# A minibinder on VirS, residue by residue

The target is VirS, an HTH-type transcriptional regulator from Acinetobacter stercoris; the chain used here may be one domain of it. The binder is a 72-residue minibinder.

Target sequence: MNIKKSTSDKILFNFLAQYADEVLDKVPKRIDFIENVKAAILKSIVNGHPTIYVVAEYLNLPIRSLQNKLKSRNVTFQELMNEIRLFLAKKYLLEDHRSILEVSHLLGYKEQTSFIRAFKTWTGESPMRWREKH
Starting binder sequence: MSEEEKKILKENPEKLNEIPELIVKLVKKGVGTLDGNLFMIELKKAKSLEEQEKVLKKYDKTFEKMEKEAEQ

A model of the two together, with the target as the first chain:
Amino acid sequence: MNIKKSTSDKILFNFLAQYADEVLDKVPKRIDFIENVKAAILKSIVNGHPTIYVVAEYLNLPIRSLQNKLKSRNVTFQELMNEIRLFLAKKYLLEDHRSILEVSHLLGYKEQTSFIRAFKTWTGESPMRWREKH
Amino acid sequence: MSEEEKKILKENPEKLNEIPELIVKLVKKGVGTLDGNLFMIELKKAKSLEEQEKVLKKYDKTFEKMEKEAEQ
Repeated sequence: MNIKKSTSDKILFNFLAQYADEVLDKVPKRIDFIENVKAAILKSIVNGHPTIYVVAEYLNLPIRSLQNKLKSRNVTFQELMNEIRLFLAKKYLLEDHRSILEVSHLLGYKEQTSFIRAFKTWTGESPMRWREKH
Repeated sequence: MSEEEKKILKENPEKLNEIPELIVKLVKKGVGTLDGNLFMIELKKAKSLEEQEKVLKKYDKTFEKMEKEAEQ
């Protein structure tokens, strides 16, 4: 795909990025609270600040309200964070140029061994062995 | 994009038809999913047309899988 051959293509390509952003803002945020929290967690990890404080700010909720709403739905913030980290780990592990160390950093782990341990807990195998199968 | 450009496109929706069909499909199919949200976050963070193109190529197969799953 090559859409950057002309000035018109550049304007439309940049509009697509901004249009996608506006579409994301206009998706009904009341459809499912848990899905909204998952989306906010995803954004926090990709932007490098995976904390309940940042997620609560994205949702425009006090942290206590966020925790209470999650509790009423029988789920914890850490459980959702782990789910999204696993989702992203699988995406990043399949990118050929990324080392296990780089994947751990992208997910917000200070130490590669912490990521390896967590991934084994989630999937039953190391990130390296999992990537070999895929 | 400027406010003027946004207004022109909002008032002239046919200009969206000039966007490659694949890009429009990726945006529409990605709404409300983790894969779609990730795609749009990465596309927004791209700092050059080269980076945007890499993101688009990266997600071609992801959306093919989403279409297959959505057929159920």

Everything that follows is computed, not measured: a structure prediction model supplies the poses, and its own judgement of the interface, not a laboratory assay, decides how each variant fares.

## The site and the starting interface

The binder covers a largely hydrophobic surface. One target helix supplies I11, L12, F13, F15, L16, Y19, A20 and L24. Beside it lie L42, K43 and V46 from a second helix, and I84, F87, L88, K91 and E95 from a third. Charged residues sit at the edges: D21, R30, K91 and E95.

In the starting pose, the binder's helix 2 lays L16 and I19 on the target's F15. Its helix 3 does much of the work, with L34, L38, M40 and I41 covering hydrophobic residues while D35 forms a salt bridge with the target's K91 and K44 forms one with D21. On helix 4, L49 and Q52 touch F13, and K58 pairs with E95. Each variant below is compared with the parent sequence, the best design up to that point.

## Helix 3 and the loop before it

The first variant combines V31M, in the loop before helix 3, with M40F, on helix 3. It is predicted to be neutral, so the parent sequence stays as it is. V31 hardly reaches the target's V23, whereas M31 rests on V27. F40 keeps M40's contacts with A20 and L24 and adds V23. Meanwhile the binder's I19 loses L12 and F15, and its V27 loses Y19, so gains and losses may roughly cancel.

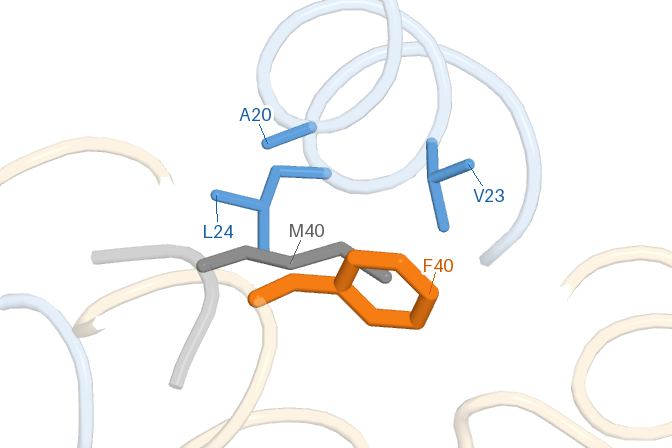
Close-up of M40F, with the old side chain in gray, the new one in orange and the target's A20, V23 and L24 in blue. In every panel, a dashed line is a polar contact in that particular model; the discussion ignores those that don't recur across predictions.

Next come L43A on helix 3 and E50I on helix 4. Together they leave predicted binding about level, and neither is kept. In the parent sequence neither side chain has a steady target contact, which may be why changing them costs little. A43 now meets the target's F13, while I50 still touches nothing steadily. The pose also shifts, and the binder's M40 loses its contact with L24.

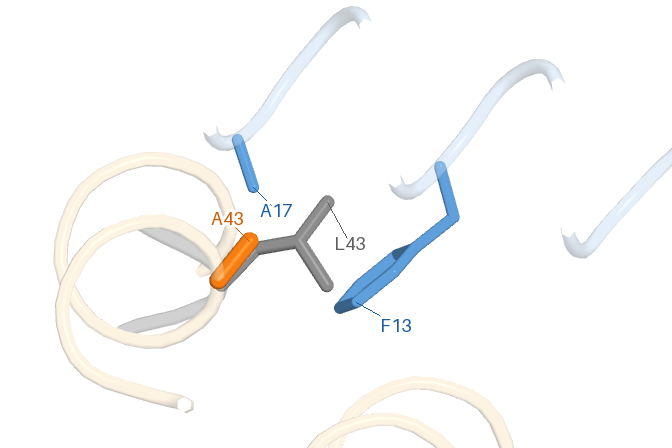
Close-up of L43A, with the target's F13 and A17.

## Helix 1, helix 4 and the turn between helices 3 and 4

I8V is a small trim on helix 1, from one hydrophobic side chain to a slightly shorter one. It is predicted to stabilize the complex by a large margin, and V8 enters the parent sequence. I8 has no steady target contact; V8 lies against the target's S8, I11 and L12. Both residues are hydrophobic, so the gain probably owes more to the shifted pose than to a change of chemistry. In that pose the binder's E4 and E5 also reach I11, and N12 reaches L12, although I19 gives up L12 and F15.

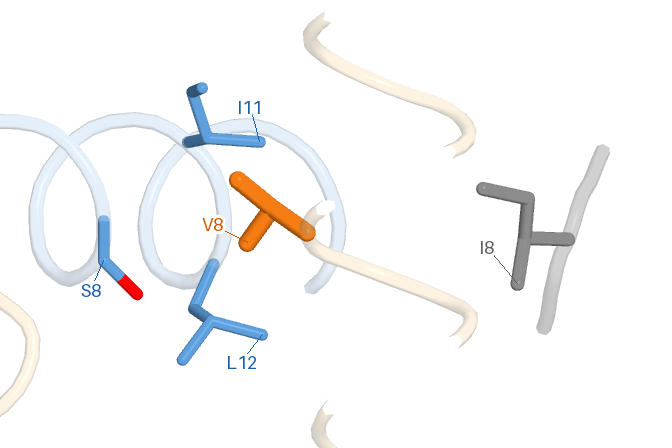
Close-up of I8V, with the old binder laid onto the new pose and the target's S8, I11 and L12.

A46L, in the turn before helix 4, is paired with L49Q, at the start of that helix. The pair is predicted to bind much more weakly, and the parent sequence is retained. L46 is as marginal to the target's F13 as A46 was. L49 touches D9 and L12, but Q49 keeps only D9. A polar glutamine probably suits L12 less well than leucine does, though this pair cannot say which replacement does the harm. The pose moves too, and the binder's V8 and N12 both lose L12.

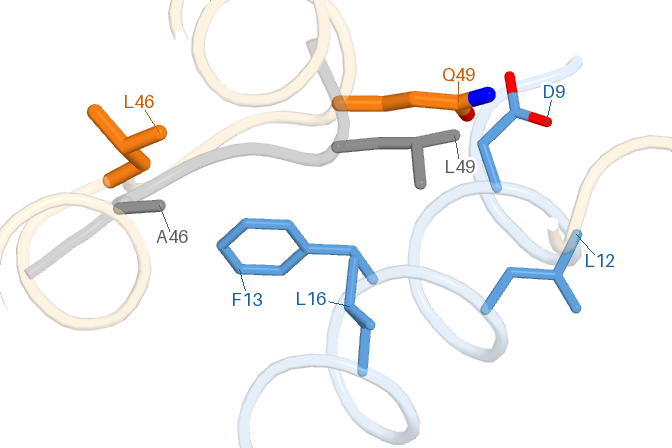
Close-up of L49Q and A46L, with the target's D9, L12, F13 and L16.

K58R, further along helix 4, swaps one positive side chain for another. It is predicted to be strongly deleterious and is not carried forward. K58 and R58 alike only graze the target's E95 in these poses. Elsewhere, the binder's V27 and K44 lose their contacts with L24, while K45 gains a side-chain hydrogen bond to the backbone of V46. The charge is conserved, and the contacts do not account for so large a drop.

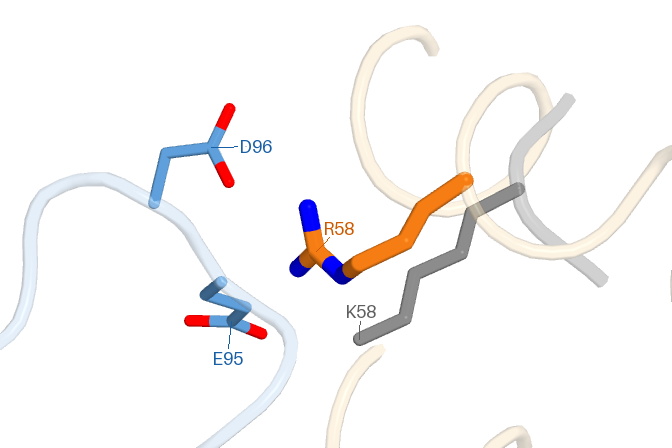
Close-up of K58R, with the target's E95 and D96.

## The helix 3 core and its flanks

L38G removes a whole side chain from the middle of helix 3. It is predicted to destabilize the complex severely, and L38 stays. In the parent sequence L38 sits against the target's L42 and L88. With glycine there, the model does not settle on a trustworthy arrangement, so there are no new contacts to compare. The likely reason is simple: glycine has no side chain with which to cover those two leucines.

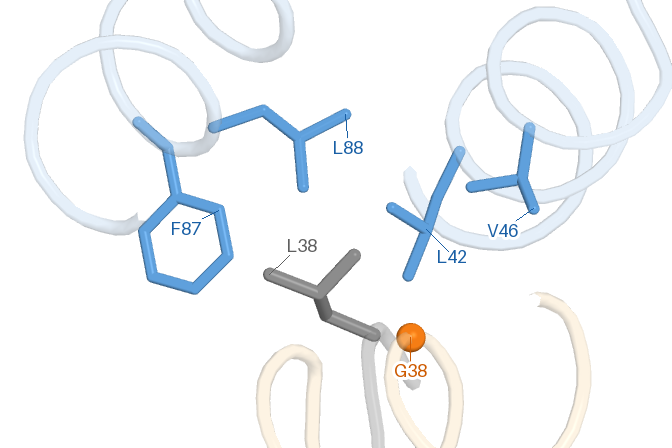
Close-up of L38G, with the target's L42, V46, F87 and L88.

E4K on helix 1 and K45R on helix 3 are tried together. The pair is predicted to be neutral, and the parent sequence does not change. E4 rests on the target's I11, while K4 makes only slight contact with T7 and I11. R45 reproduces what K45 does, covering V46 and hydrogen bonding to N47. Arginine shares lysine's positive charge, which probably helps it take over this role.

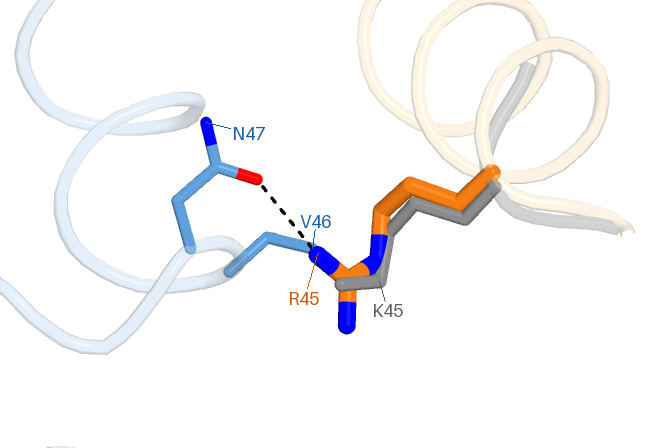
Close-up of K45R, with the target's V46 and N47.

L49N returns to the start of helix 4, this time as a single replacement. It is predicted to bind far more weakly, and leucine is retained. N49 exchanges the target's D9 and L12 for K10 and F13. As with glutamine, the polar side chain is probably a poor stand-in for leucine beside L12. The pose shifts as well: the binder's V8 loses S8 and L12, and the new contacts made by V31, M40 and K44 do not make up for it.

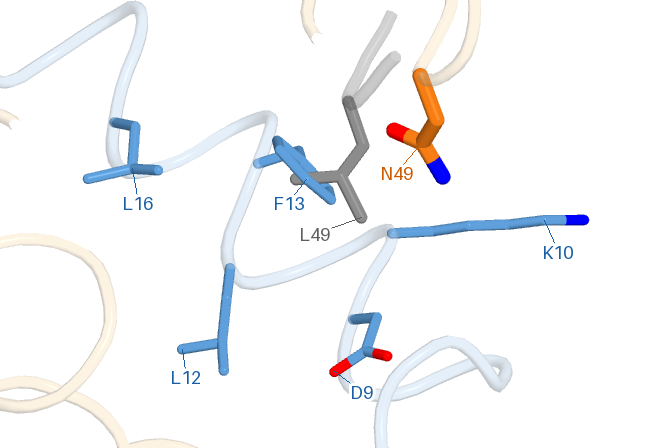
Close-up of L49N, with the target's D9, K10, L12, F13 and L16.

## Helix 1 again, and the edges of helices 3 and 4

E5K reverses a charge on helix 1. The predicted effect is strongly deleterious, so E5 remains. Both E5 and K5 lie against the target's I11, and the other changes are small: the binder's L38 gains F87 and its V27 loses L24. The positive charge may be unwelcome here, but no charged partner appears among the contacts, so the size of the loss is largely unexplained.

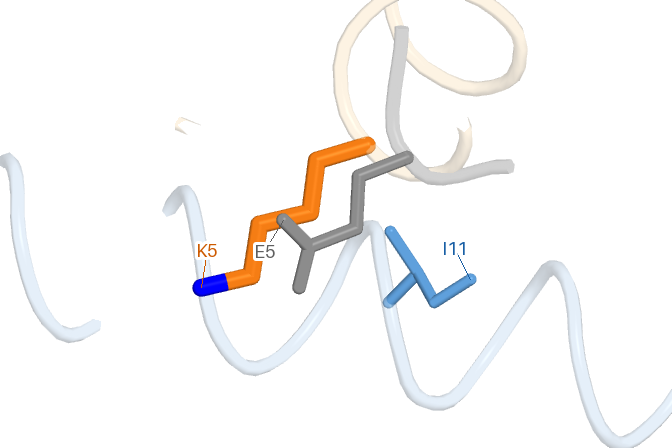
Close-up of E5K, with the target's I11.

S48V lies in the turn just before helix 4. It is predicted to destabilize the complex strongly, and serine stays in the parent sequence. S48 comes only marginally close to the target's F13, and with V48 the model gives no reliable placement. Valine replaces a polar side chain with a hydrophobic one, but such a slight contact does not explain so large an effect.

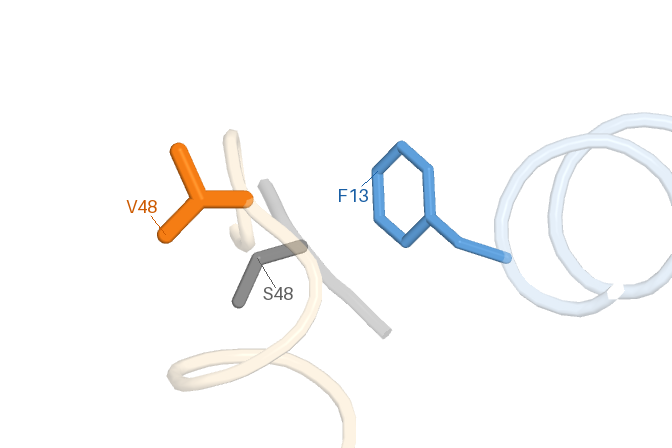
Close-up of S48V, with the target's F13.

D35R reverses the charge near the start of helix 3. This variant is predicted to bind more weakly, and the parent sequence keeps D35. Both side chains cover the target's F87, but their ionic partners differ: D35 pairs with K91, R35 with E95. The replacement probably hurts because it takes away K91's opposite charge. The binder's K58 now also sits near K91, like charge beside like.

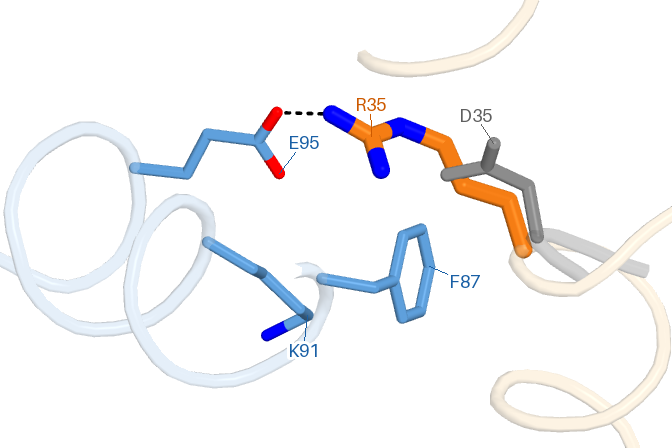
Close-up of D35R, with the target's F87, K91 and E95.

E5F puts a large aromatic ring at the helix 1 position where lysine was tried. It is predicted to be neutral, and E5 is kept. F5 leaves the target's I11 and reaches L12, F15, L16 and Y19 instead. That is a rich set of hydrophobic contacts, but the binder's L9 and L16 lose F15, and N12 loses L12. The ring may simply be taking over surface its neighbours already covered.

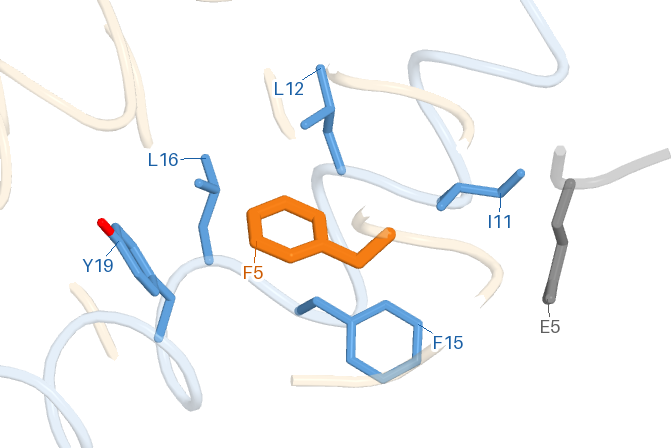
Close-up of E5F, with the old binder laid onto the new pose and the target's I11, L12, F15, L16 and Y19.

N12A shortens a polar side chain in the loop after helix 1. It is predicted to bind more weakly and is set aside. Both N12 and A12 touch the target's L12, and the only other listed change is that the binder's L43 loses A20. Alanine is smaller and cannot offer asparagine's polar group, which may matter, but the contacts explain little.

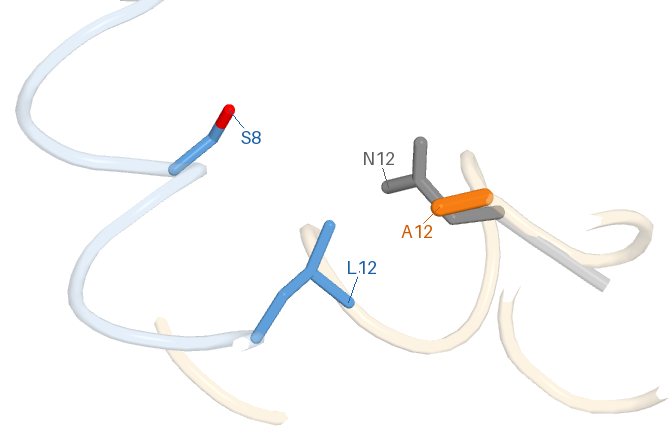
Close-up of N12A, with the target's S8 and L12.

## The middle of helix 3 and the turn after it

L43W enlarges a helix 3 side chain that sits on the target's A20. The variant is predicted to be deleterious, and L43 stays. W43 keeps A20 and adds L16, yet the binder's M40 and K44 lose L24 and its K45 loses V46. A plausible reading is that so bulky a side chain disturbs its neighbours on the same helix.

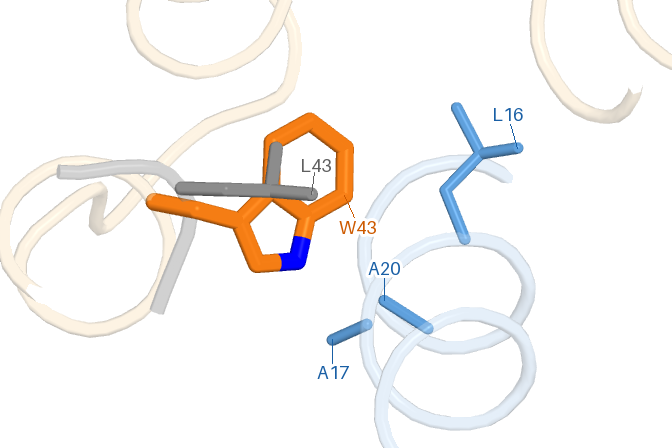
Close-up of L43W, with the target's L16, A17 and A20.

G32A, in the loop before helix 3, is combined with L49E on helix 4. Together they are predicted to destabilize the complex severely, and neither is adopted. G32 is only marginally near the target's R30, and A32 has no steady contact. E49 loses both D9 and L12. A charged side chain probably cannot replace leucine against L12, although the paired design leaves G32A's share unknown. The pose shifts, and the binder's V8 and N12 lose L12 too.

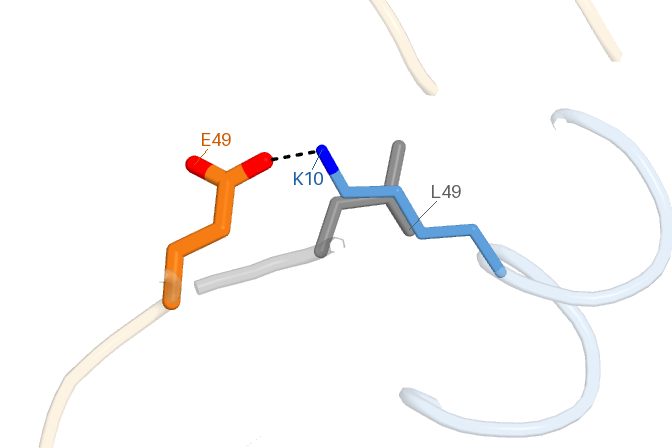
Close-up of L49E, with the old binder laid onto the new pose and the target's K10.

A46Y places a large aromatic side chain in the turn before helix 4. It is predicted to bind more weakly, so alanine is retained. Y46 comes no closer to the target's F13 than A46 does, so its extra bulk seems to earn nothing directly. Around it contacts are reshuffled: the binder's M1 gains F15 and its L9 gains L12, while L16 loses F15 and L43 loses A20.

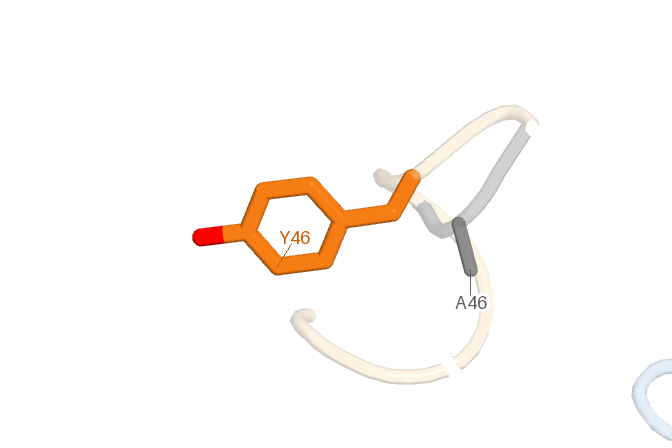
Close-up of A46Y, where no target residue is close enough to be drawn.

## Helix 2, the R30 edge and helix 3

P20M replaces a rigid proline on helix 2 with a longer, flexible hydrophobic side chain. It is predicted to bind more tightly, and M20 joins the parent sequence. P20 touches the target's L16 and Y19; M20 keeps Y19 and trades L16 for F15. Methionine's length and flexibility probably suit these two aromatic residues. The binder's N12 loses L12 in the process.

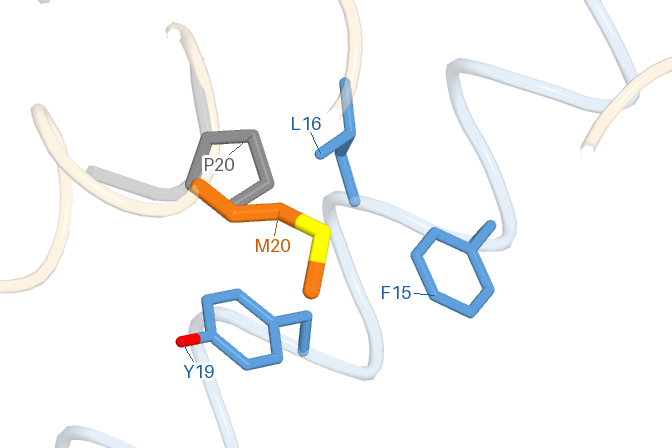
Close-up of P20M, with the target's F15, L16 and Y19.

L16I on helix 2 is joined by G32Y in the loop before helix 3. The two are predicted to be neutral together, and the parent sequence is unchanged. I16 keeps the target's F15 and swaps the target's L16 for L12. Y32 makes real contacts where glycine had almost none: it lies on R30, and its side chain hydrogen bonds to the backbone of P28. But the binder's M20 loses F15, which may offset the gain.

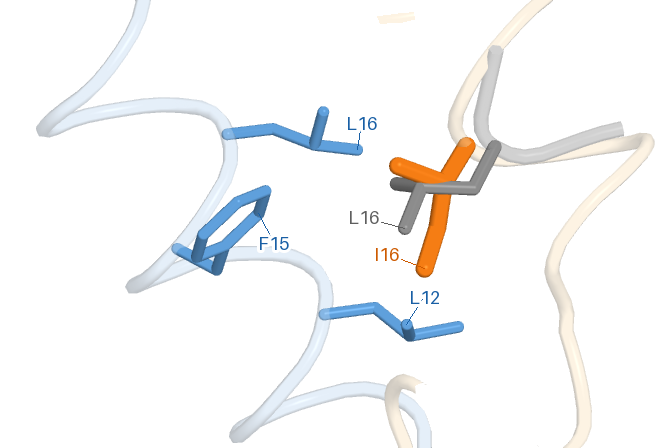
Close-up of L16I, with the target's L12, F15 and L16.

N37D and M40A both lie on helix 3. The pair is predicted to stabilize the complex further, and both enter the parent sequence. N37 hydrogen bonds to the target's R30, and D37 turns that into a salt bridge. A40 still touches L24 despite its smaller size. The binder's T33 also gains a backbone hydrogen bond to R30, while K44 loses L24. A negative charge facing R30 is a likely contributor, but the two replacements were not separated.

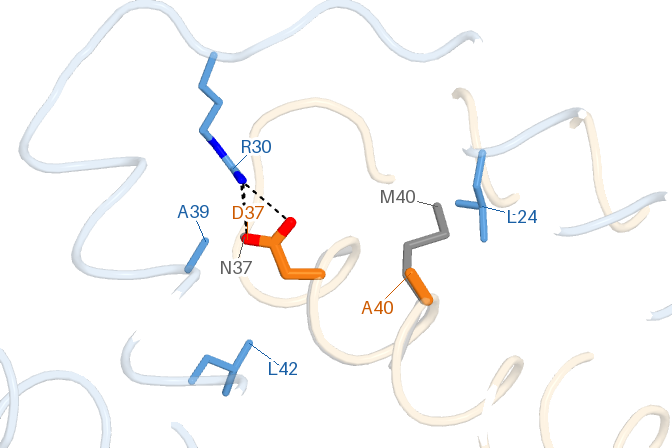
Close-up of N37D and M40A, with the target's L24, R30, A39 and L42.

## The finished interface

The best design is this last parent sequence, which carries I8V, P20M, N37D and M40A. It is predicted to bind far more tightly than the starting design, and its modelled interface is confident.

Final binder sequence: MSEEEKKVLKENPEKLNEIMELIVKLVKKGVGTLDGDLFAIELKKAKSLEEQEKVLKKYDKTFEKMEKEAEQ

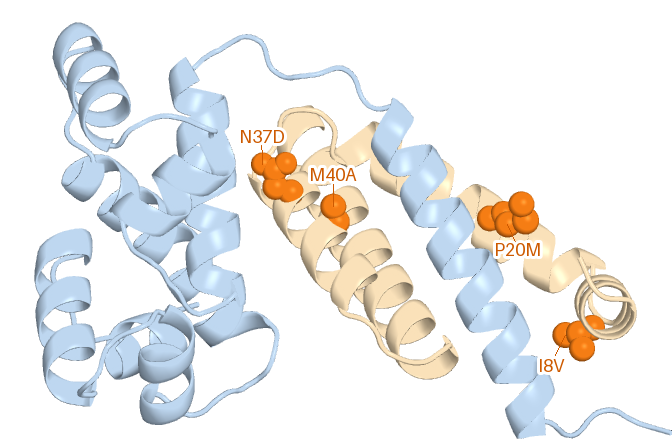
The whole final complex, with the target in pale blue, the binder in pale orange and the side chains that differ from the start as orange spheres.

## What this target wants from a binder

The predictions favor a hydrophobic core with charges matched at its rim. On helix 1, valine at position 8 sits well against the target's I3, I11 and L12. On helix 2, methionine at position 20 suits F15 and Y19. On helix 3, a sizeable hydrophobic side chain at position 38 is needed to cover L42 and L88; glycine there is heavily penalized.

Position 49 calls for leucine beside L12. Asparagine alone is strongly unfavorable, and glutamine and glutamate fare just as badly, though each came with a second replacement.

At the rim, the predictions favor acids facing the target's basic residues: D35 toward K91, where arginine does worse, and probably D37 toward R30, though that replacement arrived with M40A. Lysine at position 58 pairs with E95, and even arginine is disfavored there, for reasons the contacts do not show. At position 5, lysine is strongly disfavored while phenylalanine is tolerated, so a negative charge is not essential, but a positive one looks risky.

Extra bulk is no reliable route to improvement. Tryptophan at 43 and tyrosine at 46 both weaken predicted binding, and alanine at 40 is compatible with a better design. The predictions also favor leaving N12 and S48 alone, even though their contacts are too modest to say why.